# Editing an antibody Fv against a Rhizobium heme-binding protein

The target, a heme-binding protein from Rhizobium: MSKTSIVREAFAISLETATRLVSAAIASEERQSIPMSVVVVDAAGQLVHASRMDGATLLSYEVAQRKAWTAAMTGFDTDGVRHFIESDAGSLRSMPHLPGFSVVSGGLPIIVDKRCVGAIGVSGGPAPIDLAVAKVALESL

The starting Fv, with heavy (HC) and light (LC) chains each numbered sequentially: VH: EVKLLESGGGLVKPGGSLKLSCTASGITISNIDMSWVRQIPEKRLEWVASINRYGNINYPDSVAGRFTISRDNVRNILYLQMSSLRSEDTALYYCARGFAFSYWGQGTLVTVSS VL: DIVMTQAAFSNPVTLGTSASISCRSTKSLSDGDDEFALYWYLQKPGQSPQLLIYQLFLRASGVPNRFSSSGSGTDFTLRISRVEAEDVGVYYCAQGVDGRFTFGGGTKLEIK

Predicted starting complex, target first:
Amino acid sequence: MSKTSIVREAFAISLETATRLVSAAIASEERQSIPMSVVVVDAAGQLVHASRMDGATLLSYEVAQRKAWTAAMTGFDTDGVRHFIESDAGSLRSMPHLPGFSVVSGGLPIIVDKRCVGAIGVSGGPAPIDLAVAKVALESL
Amino acid sequence: EVKLLESGGGLVKPGGSLKLSCTASGITISNIDMSWVRQIPEKRLEWVASINRYGNINYPDSVAGRFTISRDNVRNILYLQMSSLRSEDTALYYCARGFAFSYWGQGTLVTVSS
Amino acid sequence: DIVMTQAAFSNPVTLGTSASISCRSTKSLSDGDDEFALYWYLQKPGQSPQLLIYQLFLRASGVPNRFSSSGSGTDFTLRISRVEAEDVGVYYCAQGVDGRFTFGGGTKLEIK
């Protein structure tokens, strides 16, 4: 235990939990029957589970994935990332050019024991509804 | 069957201390937002402490430095340690779960009186 | 902190008609991170508060669609269409900007 290891432990959301979160988002009353894409990624931004509902556009999947990726890579809600880059000129000019980046509302990191184990991204409706769906899904944990 | 049950209220003299507990069943309180909200009888609600899903803690100025929120994730219990109590702290204290206070307990009464 | 102001009583309403409950904040809630941090709660007699509306306009699970919320800036309204006897109680607005919450004083719904 006291020795430096060649490796370090990392925690990632399980497929079972990711599937449950996606299902909770889709079943939520907050979705208001709007067809949506819901994406869960791990802490490295790699896909774990996603659903694109019938009737949701391909754009919604791309945007949901970017919301999830951004939340996982930063450890912050996409709203928080947006407000930070709006307050810092270098970040505002640079970060939107990162591949896979989006600060549209609806991306949330999944926090377990103060650690980011992944993130959820929701897209397909107005930004406030996407955000509400993501929040309600996380409260199903 | 989500239930939040507050306990630990009672009569205490000004300057005293009291520790409230909120026991959760049917739902976990780790890794989500939890709050304490008090209500002066027949009057307004007042938020007094939160711990969010990131673990960040917040208090209004009226109780900052006197109240401490904490939680025991193993026992699934939320706490509010109150110290330097004043008569204006007399209220029914509710435990609330979620970022929007979606679940509330029944409350535990704290009376601060000489 | 942001002060939320409500009248203590609504205008009395007849069952089956509409009621409106107003809430005003001392600071705009339409800025930055906090543009959707408005909430409505109902406390029925002898009960704990229950969430009705969050994020300004979203109904909580199980809340009928005859409840709606609107507003922007500093002025907000909860509307109840087709008021029922079970709607009796005190309605609280609240804001949660920056994770710091304040409640209005509550508005008691009066039925004629």
């Amino acid at each position: 235990m006291s020795k430096t290891s060649i490796v370090r432990e990392a925690f990632a959301i399980s497929l079972e939990t990711a599937t449950r979160l996606v299902s909770a988002a889709i079943a939520s009353e907050e979705r208001q029957s709007i067809p949506m894409s819901v994406v869960v990624v791990d802490a490295a931004g790699q896909l774990v589970h996603a659903s694109r509902m019938d009737g949701a556009t391909l754009l919604s999947y791309e945007v949901a994935q970017r919301k999830a990726w951004t939340a996982a890579m930063t450890g912050f809600d996409t709203d928080g990332v947006r407000h930070f880059i709006e307050s810092d000129a270098g970040s505002l000019r640079s970060m939107p050019h990162l591949p896979g980046f989006s600060v549209v509302s609806g991306g949330l990191p999944i926090i377990v024991d103060k650690r980011c184990v992944g993130a959820i991204g929701v897209s397909g409706g107005p930004a406030p509804i996407d955000l509400a769906v993501a929040k309600v899904a996380l409260e199903s944990l | 069957e989500v239930k939040l049950l507050e306990s630990g209220g009672g009569l205490v003299k000004p300057g005293g201390s009291l520790k409230l507990s909120c026991t959760a069943s049917g739902i976990t309180i780790s890794n989500i937002d939890m709050s304490w909200v008090r209500q002066i009888p027949e009057k307004r609600l007042e938020w007094v402490a939160s711990i969010n899903r990131y673990g960040n803690i917040n208090y209004p100025d009226s109780v900052a430095g006197r109240f401490t929120i904490s939680r025991d994730n193993v026992r699934n219990i939320l706490y509010l340690q109150m110290s330097s109590l004043r008569s204006e702290d007399t209220a029914l204290y509710y435990c609330a779960r979620g970022f929007a206070f979606s679940y509330w307990g029944q409350g535990t009464l704290v009376t601060v009186s000489s | 902190d942001i002060v939320m102001t409500q009248a203590a009583f609504s205008n009395p309403v007849t069952l089956g008609t509409s009621a409106s409950i107003s809430c005003r904040s001392t600071k705009s809630l339409s800025d930055g991170d906090d543009e959707f941090a408005l909430y409505w709660y109902l406390q029925k007699p002898g009960q704990s508060p229950q969430l009705l509306i969050y994020q300004l306009f979203l109904r909580a699970s199980g809340v009928p669609n005859r409840f709606s919320s609107s507003g922007s800036g500093t002025d907000f309204t909860l509307r109840i269409s087709r008021v029922e006897a079970e709607d009796v109680g005190v309605y609280y607005c609240a804001q949660g900007v920056d994770g710091r919450f304040t409640f209005g004083g509550g508005t008691k719904l009066e039925i004629k």

All structures and binding effects described here were predicted, and none was measured.

## Around target Pro128 and Asp77

The first variant put tyrosine in place of LC Phe36 and methionine in place of LC Leu58. The phenylalanine had rested on target Pro128, while the leucine had grazed target Gln32, Pro128, Ile129 and Ala132. The predicted consequence was strengthened binding, and this became the running best. LC Tyr36 held no steady contact, but LC Met58 settled against target Glu30, Ile129 and Ala132. Its longer, flexible chain may have helped, though neither edit was tested alone.

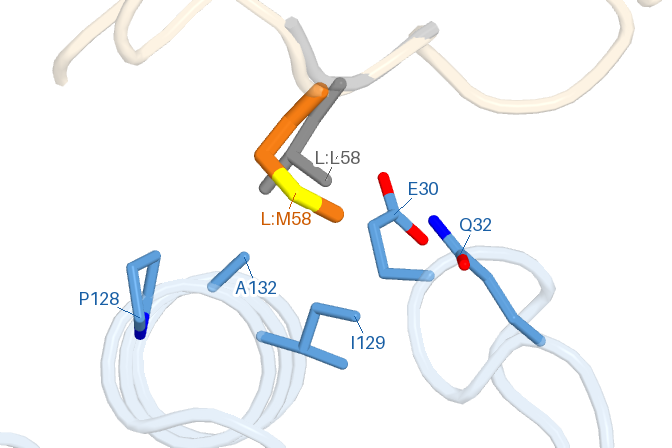
Methionine (orange) in place of LC Leu58 (gray), with target Glu30, Ile129 and Ala132 (blue). Only one of the repeated predictions is pictured each time, with dashes for its possible hydrogen bonds; the discussion ignores those that don't recur across predictions.

Next came tyrosine in place of HC Arg53 and glutamate in place of LC Asp31. The arginine had formed a salt bridge with target Asp77 and a hydrogen bond to the backbone of target Pro109; the aspartate had no stable partner. Predicted affinity showed a steep decline from the running best. The complex could not be modelled reliably, but tyrosine plausibly lacked the charge and reach that suited this site.

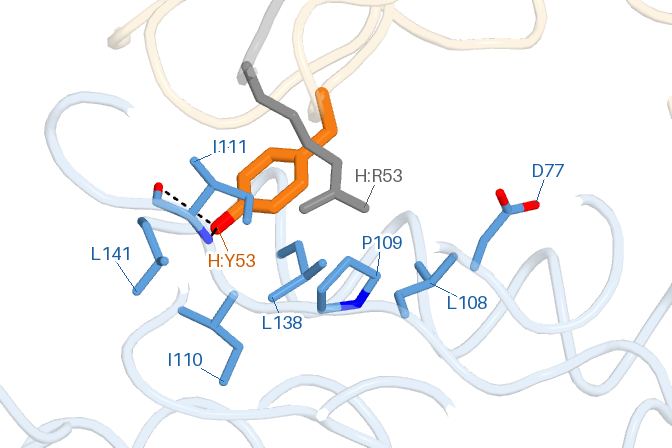
Tyrosine in place of HC Arg53, with target Asp77, Pro109 and Ile111.

Another variant had asparagine in place of LC Asp34, which lacked a steady contact, and leucine in place of LC Met58, which lay against target Glu30, Ile129 and Ala132. The computed verdict was neutral, and neither edit was kept. LC Asn34 hydrogen-bonded to target Ser105 and met target Ala127 and Pro128, whereas the leucine only skimmed the surface. Gains and losses may have cancelled.

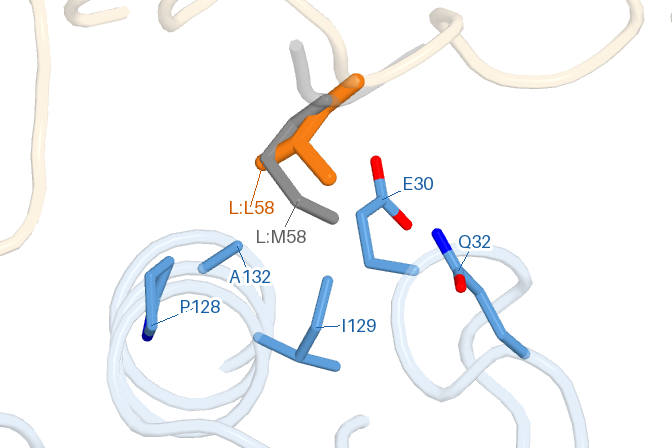
Leucine in place of LC Met58, with target Glu30, Ile129 and Ala132.

## Around target Glu139 and Arg31

Leucine in place of HC Ile32 was paired with phenylalanine in place of LC Arg59. The isoleucine had leaned on target Glu139, and the arginine had brushed target Glu30. Predicted affinity improved over the running best, and both edits were carried forward. HC Leu32 still met Glu139, while LC Phe59 lay against target Arg31. The Fv shifted, bringing HC Phe99 onto target Ala132 and Val136. Aromatic rings pair well with arginine, so the new ring may have steadied a pose that buried more nonpolar surface.

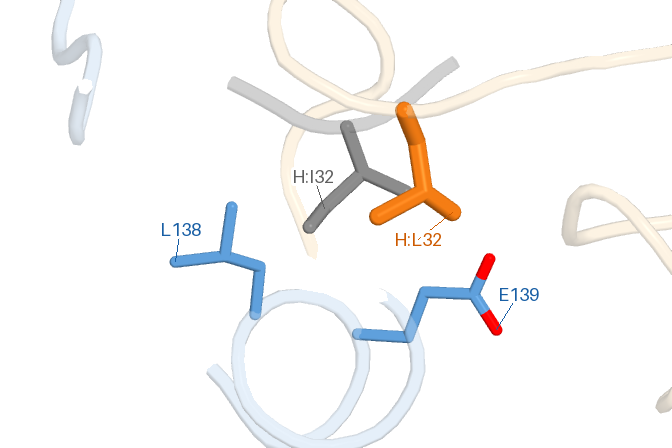
Leucine in place of HC Ile32, with target Leu138 and Glu139.

The following variant put tyrosine in place of HC Leu32, beside target Glu139, and valine in place of HC Phe99, which covered target Ala132, Lys135 and Val136 and bonded to Glu139 through its backbone. Introducing these edits was predicted to lower binding sharply. No trustworthy pose emerged. Valine may have been too small to cover the helix, or tyrosine too bulky for its site.

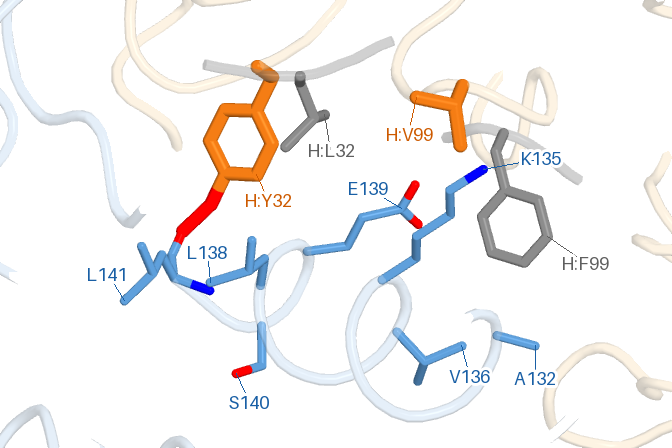
Valine in place of HC Phe99 and tyrosine in place of HC Leu32, with target Ala132, Lys135, Val136 and Glu139.

Asparagine then went in place of HC Gly98, which grazed target Glu139, and tyrosine in place of LC Phe59, the partner of target Arg31. The modelled consequence was greatly weakened binding. LC Tyr59 kept the Arg31 contact, and HC Asn98 found no steady partner. The contacts did not readily explain the drop; perhaps CDR-H3 needed glycine's small size or backbone freedom.

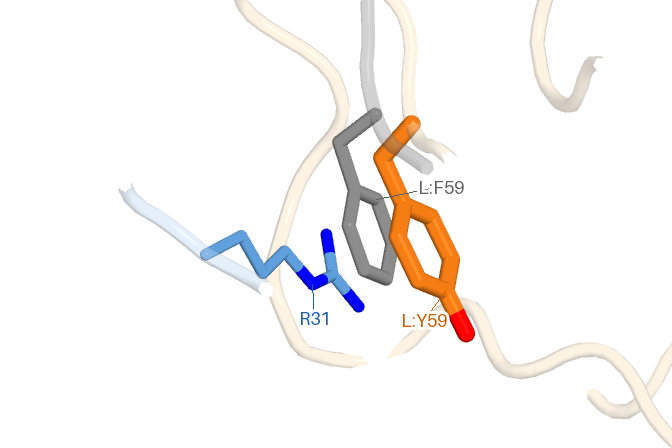
Tyrosine in place of LC Phe59, with target Arg31.

The next edits were phenylalanine in place of LC Tyr36, by now touching target Pro126 and Pro128, and arginine in place of LC Phe59, against target Arg31. Computed affinity declined far below the running best. LC Phe36 held only Pro128, and LC Arg59 barely reached target Glu30. The Fv moved, and HC Phe99 left target Ala132 and Val136. This reversal of the earlier shift suggested that the ring at LC position 59 helped set the pose.

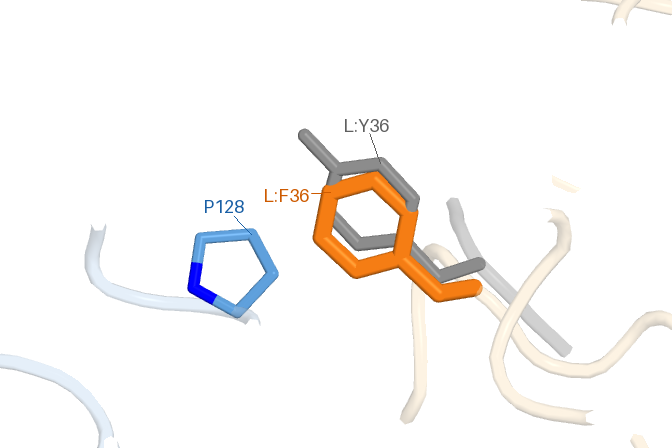
Phenylalanine in place of LC Tyr36, with target Pro128 and the old binder overlaid on the new pose.

## Along target Pro109 to Asp113

One variant combined serine in place of HC Asn31 with alanine in place of HC Tyr54. The asparagine had touched target Ile111 and bonded to its backbone; the tyrosine had hydrogen-bonded to target Asp77 and rested on target Pro109. The predicted verdict was neutral, so the running best stood. HC Ser31 kept the backbone bond, while HC Ala54 lost contact. New salt bridges, from HC Asp33 to target Lys135 and HC Arg97 to target Glu139, may have compensated.

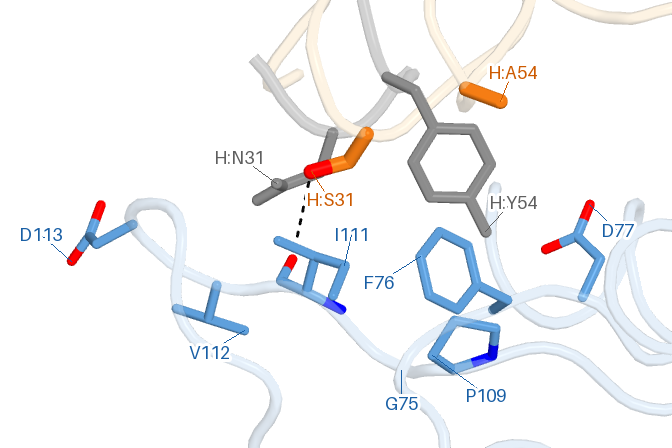
Alanine in place of HC Tyr54 and serine in place of HC Asn31, with target Asp77, Pro109 and Ile111.

Lysine in place of HC Arg53 came with leucine in place of LC Met58. The arginine had linked target Asp77 and Pro109, and the methionine had lain against target Glu29 and Ile129. Modelled affinity diminished versus the running best. HC Lys53 kept the salt bridge but lost the Pro109 backbone bond, and LC Leu58 met target Ile129 and Val133. Arginine's forked tip may have served both partners better than lysine's single amine, although the leucine could also have contributed.

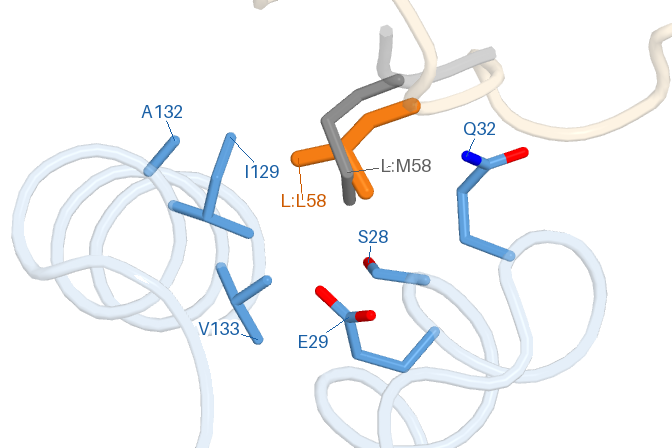
Leucine in place of LC Met58, with target Glu29, Ile129 and Val133.

Next were arginine in place of HC Ser30, which had no lasting contact, and lysine in place of HC Gly98, at the edge of target Glu139. Introducing them was expected to lower binding greatly. HC Arg30 formed a salt bridge with target Asp113, but HC Lys98 found no partner, and HC Arg53 and HC Tyr54 lost their bonds to target Asp77. Either edit could have disturbed the loops, though replacing the glycine had now twice accompanied a large loss.

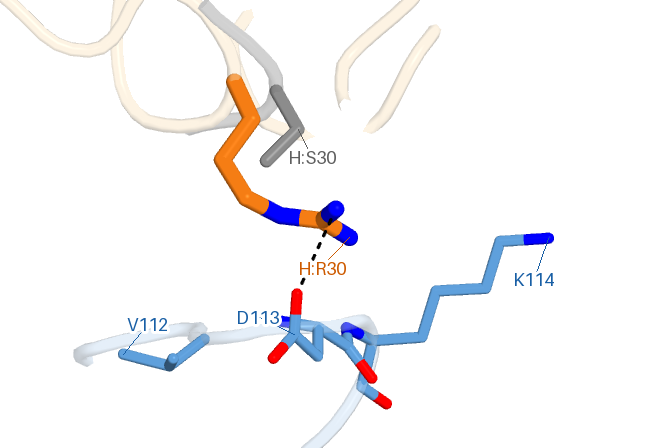
Arginine in place of HC Ser30, with target Val112, Asp113 and Lys114.

## CDR-L1, CDR-L2 and the heavy-chain loops

Valine in place of HC Ile27 was tried with tryptophan in place of LC Tyr36. The isoleucine had brushed target Glu139, and the tyrosine had covered target Pro126 and Pro128. Predicted affinity improved over the running best, and both edits were kept. HC Val27 only grazed target Leu141, while LC Trp36 spanned both prolines and target Ile129. Nearby, LC Asp33 bonded to target His83 and LC Glu35 met Pro128. The larger ring plausibly fitted this nonpolar patch better, though its effect was not isolated.

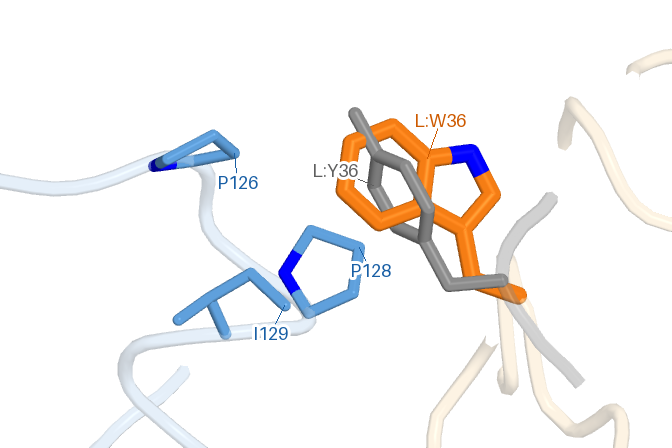
Tryptophan in place of LC Tyr36, with target Pro126, Pro128 and Ile129.

Another variant put leucine in place of LC Met58 and arginine in place of LC Phe59, neighbours that together touched target Glu29, Ile129 and Arg31. The computed consequence was much weaker binding. The leucine made only glancing contacts, and the arginine held none. The pose shifted and HC Phe99 again left target Ala132 and Val136, suggesting that CDR-L2 influenced packing across the interface.

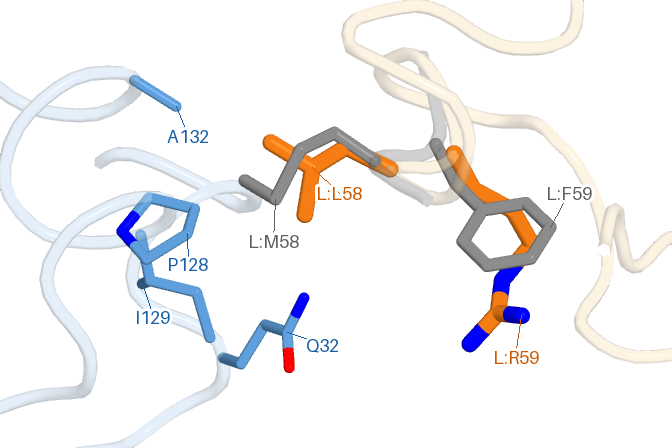
Leucine and arginine in place of LC Met58 and LC Phe59, with target Gln32, Ile129 and Ala132 and the old binder overlaid on the new pose.

Threonine then went in place of HC Ser102, which skimmed target Glu139, and aspartate in place of LC Phe59, against target Arg31. The predicted verdict was a large loss. HC Thr102 remained peripheral, and LC Asp59 did not engage Arg31 despite its opposite charge. The Fv moved and HC Phe99 lost the same helix contacts, so this site seemed to favor a ring over a short acid.

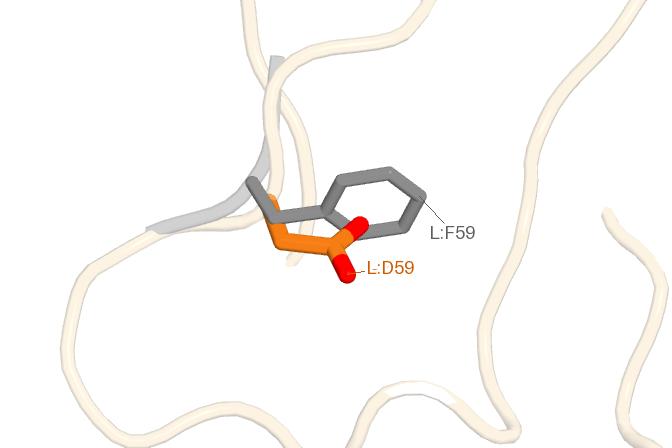
Aspartate in place of LC Phe59, with the old binder overlaid on the new pose and no target residue near enough to draw.

Isoleucine in place of HC Leu32, on target Glu139, was combined with arginine in place of LC Phe59, on target Arg31. Expected affinity diminished versus the running best. HC Ile32 preserved its contact, but LC Arg59 merely brushed target Glu30, and the shifted HC Phe99 came off target Ala132 and Val136. The missing ring was again the likelier cause.

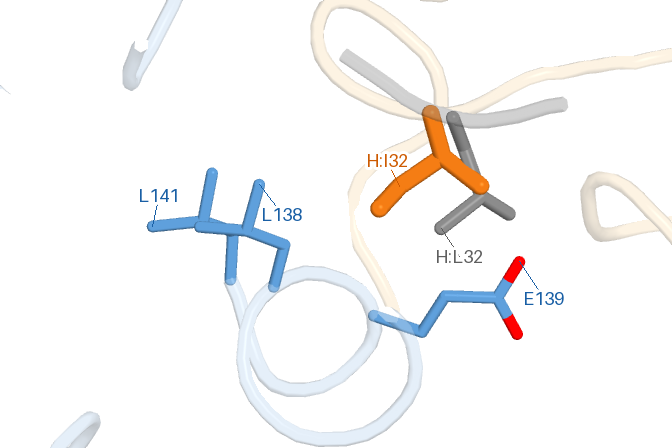
Isoleucine in place of HC Leu32, with target Leu138, Glu139 and Leu141.

Arginine in place of HC Tyr54 accompanied tyrosine in place of LC Trp36. HC Tyr54 had bonded to the backbone of target Asp77 and touched target Pro109 and Ile111; the tryptophan had covered target Pro126, Pro128 and Ile129. Introducing the pair was predicted to lower binding severely, and no dependable structure showed why. A positive charge beside HC Arg53, a smaller ring over the prolines, or both may have been responsible.

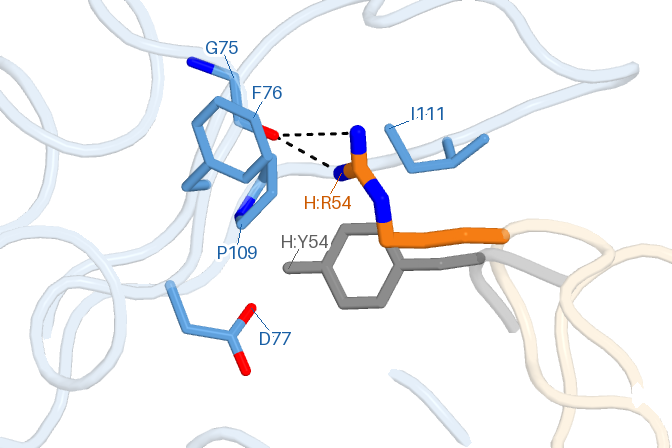
Arginine in place of HC Tyr54, with target Asp77, Pro109 and Ile111.

## The whole interface

The best design overall: VH: EVKLLESGGGLVKPGGSLKLSCTASGVTISNLDMSWVRQIPEKRLEWVASINRYGNINYPDSVAGRFTISRDNVRNILYLQMSSLRSEDTALYYCARGFAFSYWGQGTLVTVSS VL: DIVMTQAAFSNPVTLGTSASISCRSTKSLSDGDDEWALYWYLQKPGQSPQLLIYQLFMFASGVPNRFSSSGSGTDFTLRISRVEAEDVGVYYCAQGVDGRFTFGGGTKLEIK

It carried HC Val27, HC Leu32, LC Trp36, LC Met58 and LC Phe59, and was predicted to bind far better than the starting Fv.

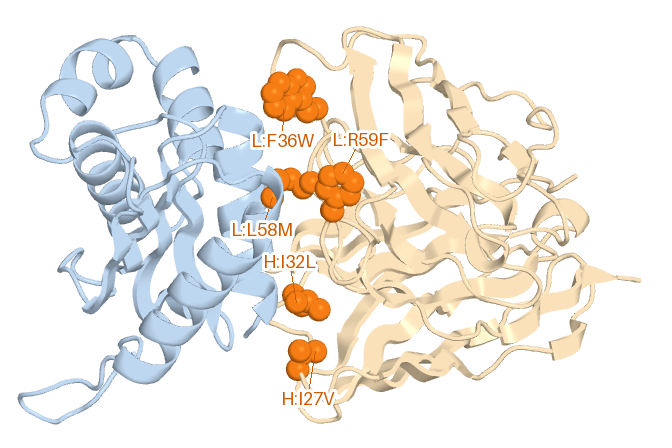
The final complex, with the target pale blue, the binder pale orange and side chains that differ from the start as orange spheres.

Because edits came in pairs, preferences at single positions remained inferences. The predictions favored aromatic side chains at separate patches: LC Phe59 against target Arg31, LC Trp36 over target Pro126, Pro128 and Ile129, and HC Phe99 along the target helix from Ala132 to Glu139. They also favored HC Arg53, bonded to the backbone of target Pro109, and less clearly a flexible LC Met58 beside target Ile129.

Alanine was tolerated at HC position 54 alongside HC Ser31, whereas the variant with arginine there fared poorly. The predictions also argued against a charge at LC position 59, replacing HC Gly98 or HC Arg53, shrinking HC Phe99, and adding a peripheral salt bridge at the expense of established contacts.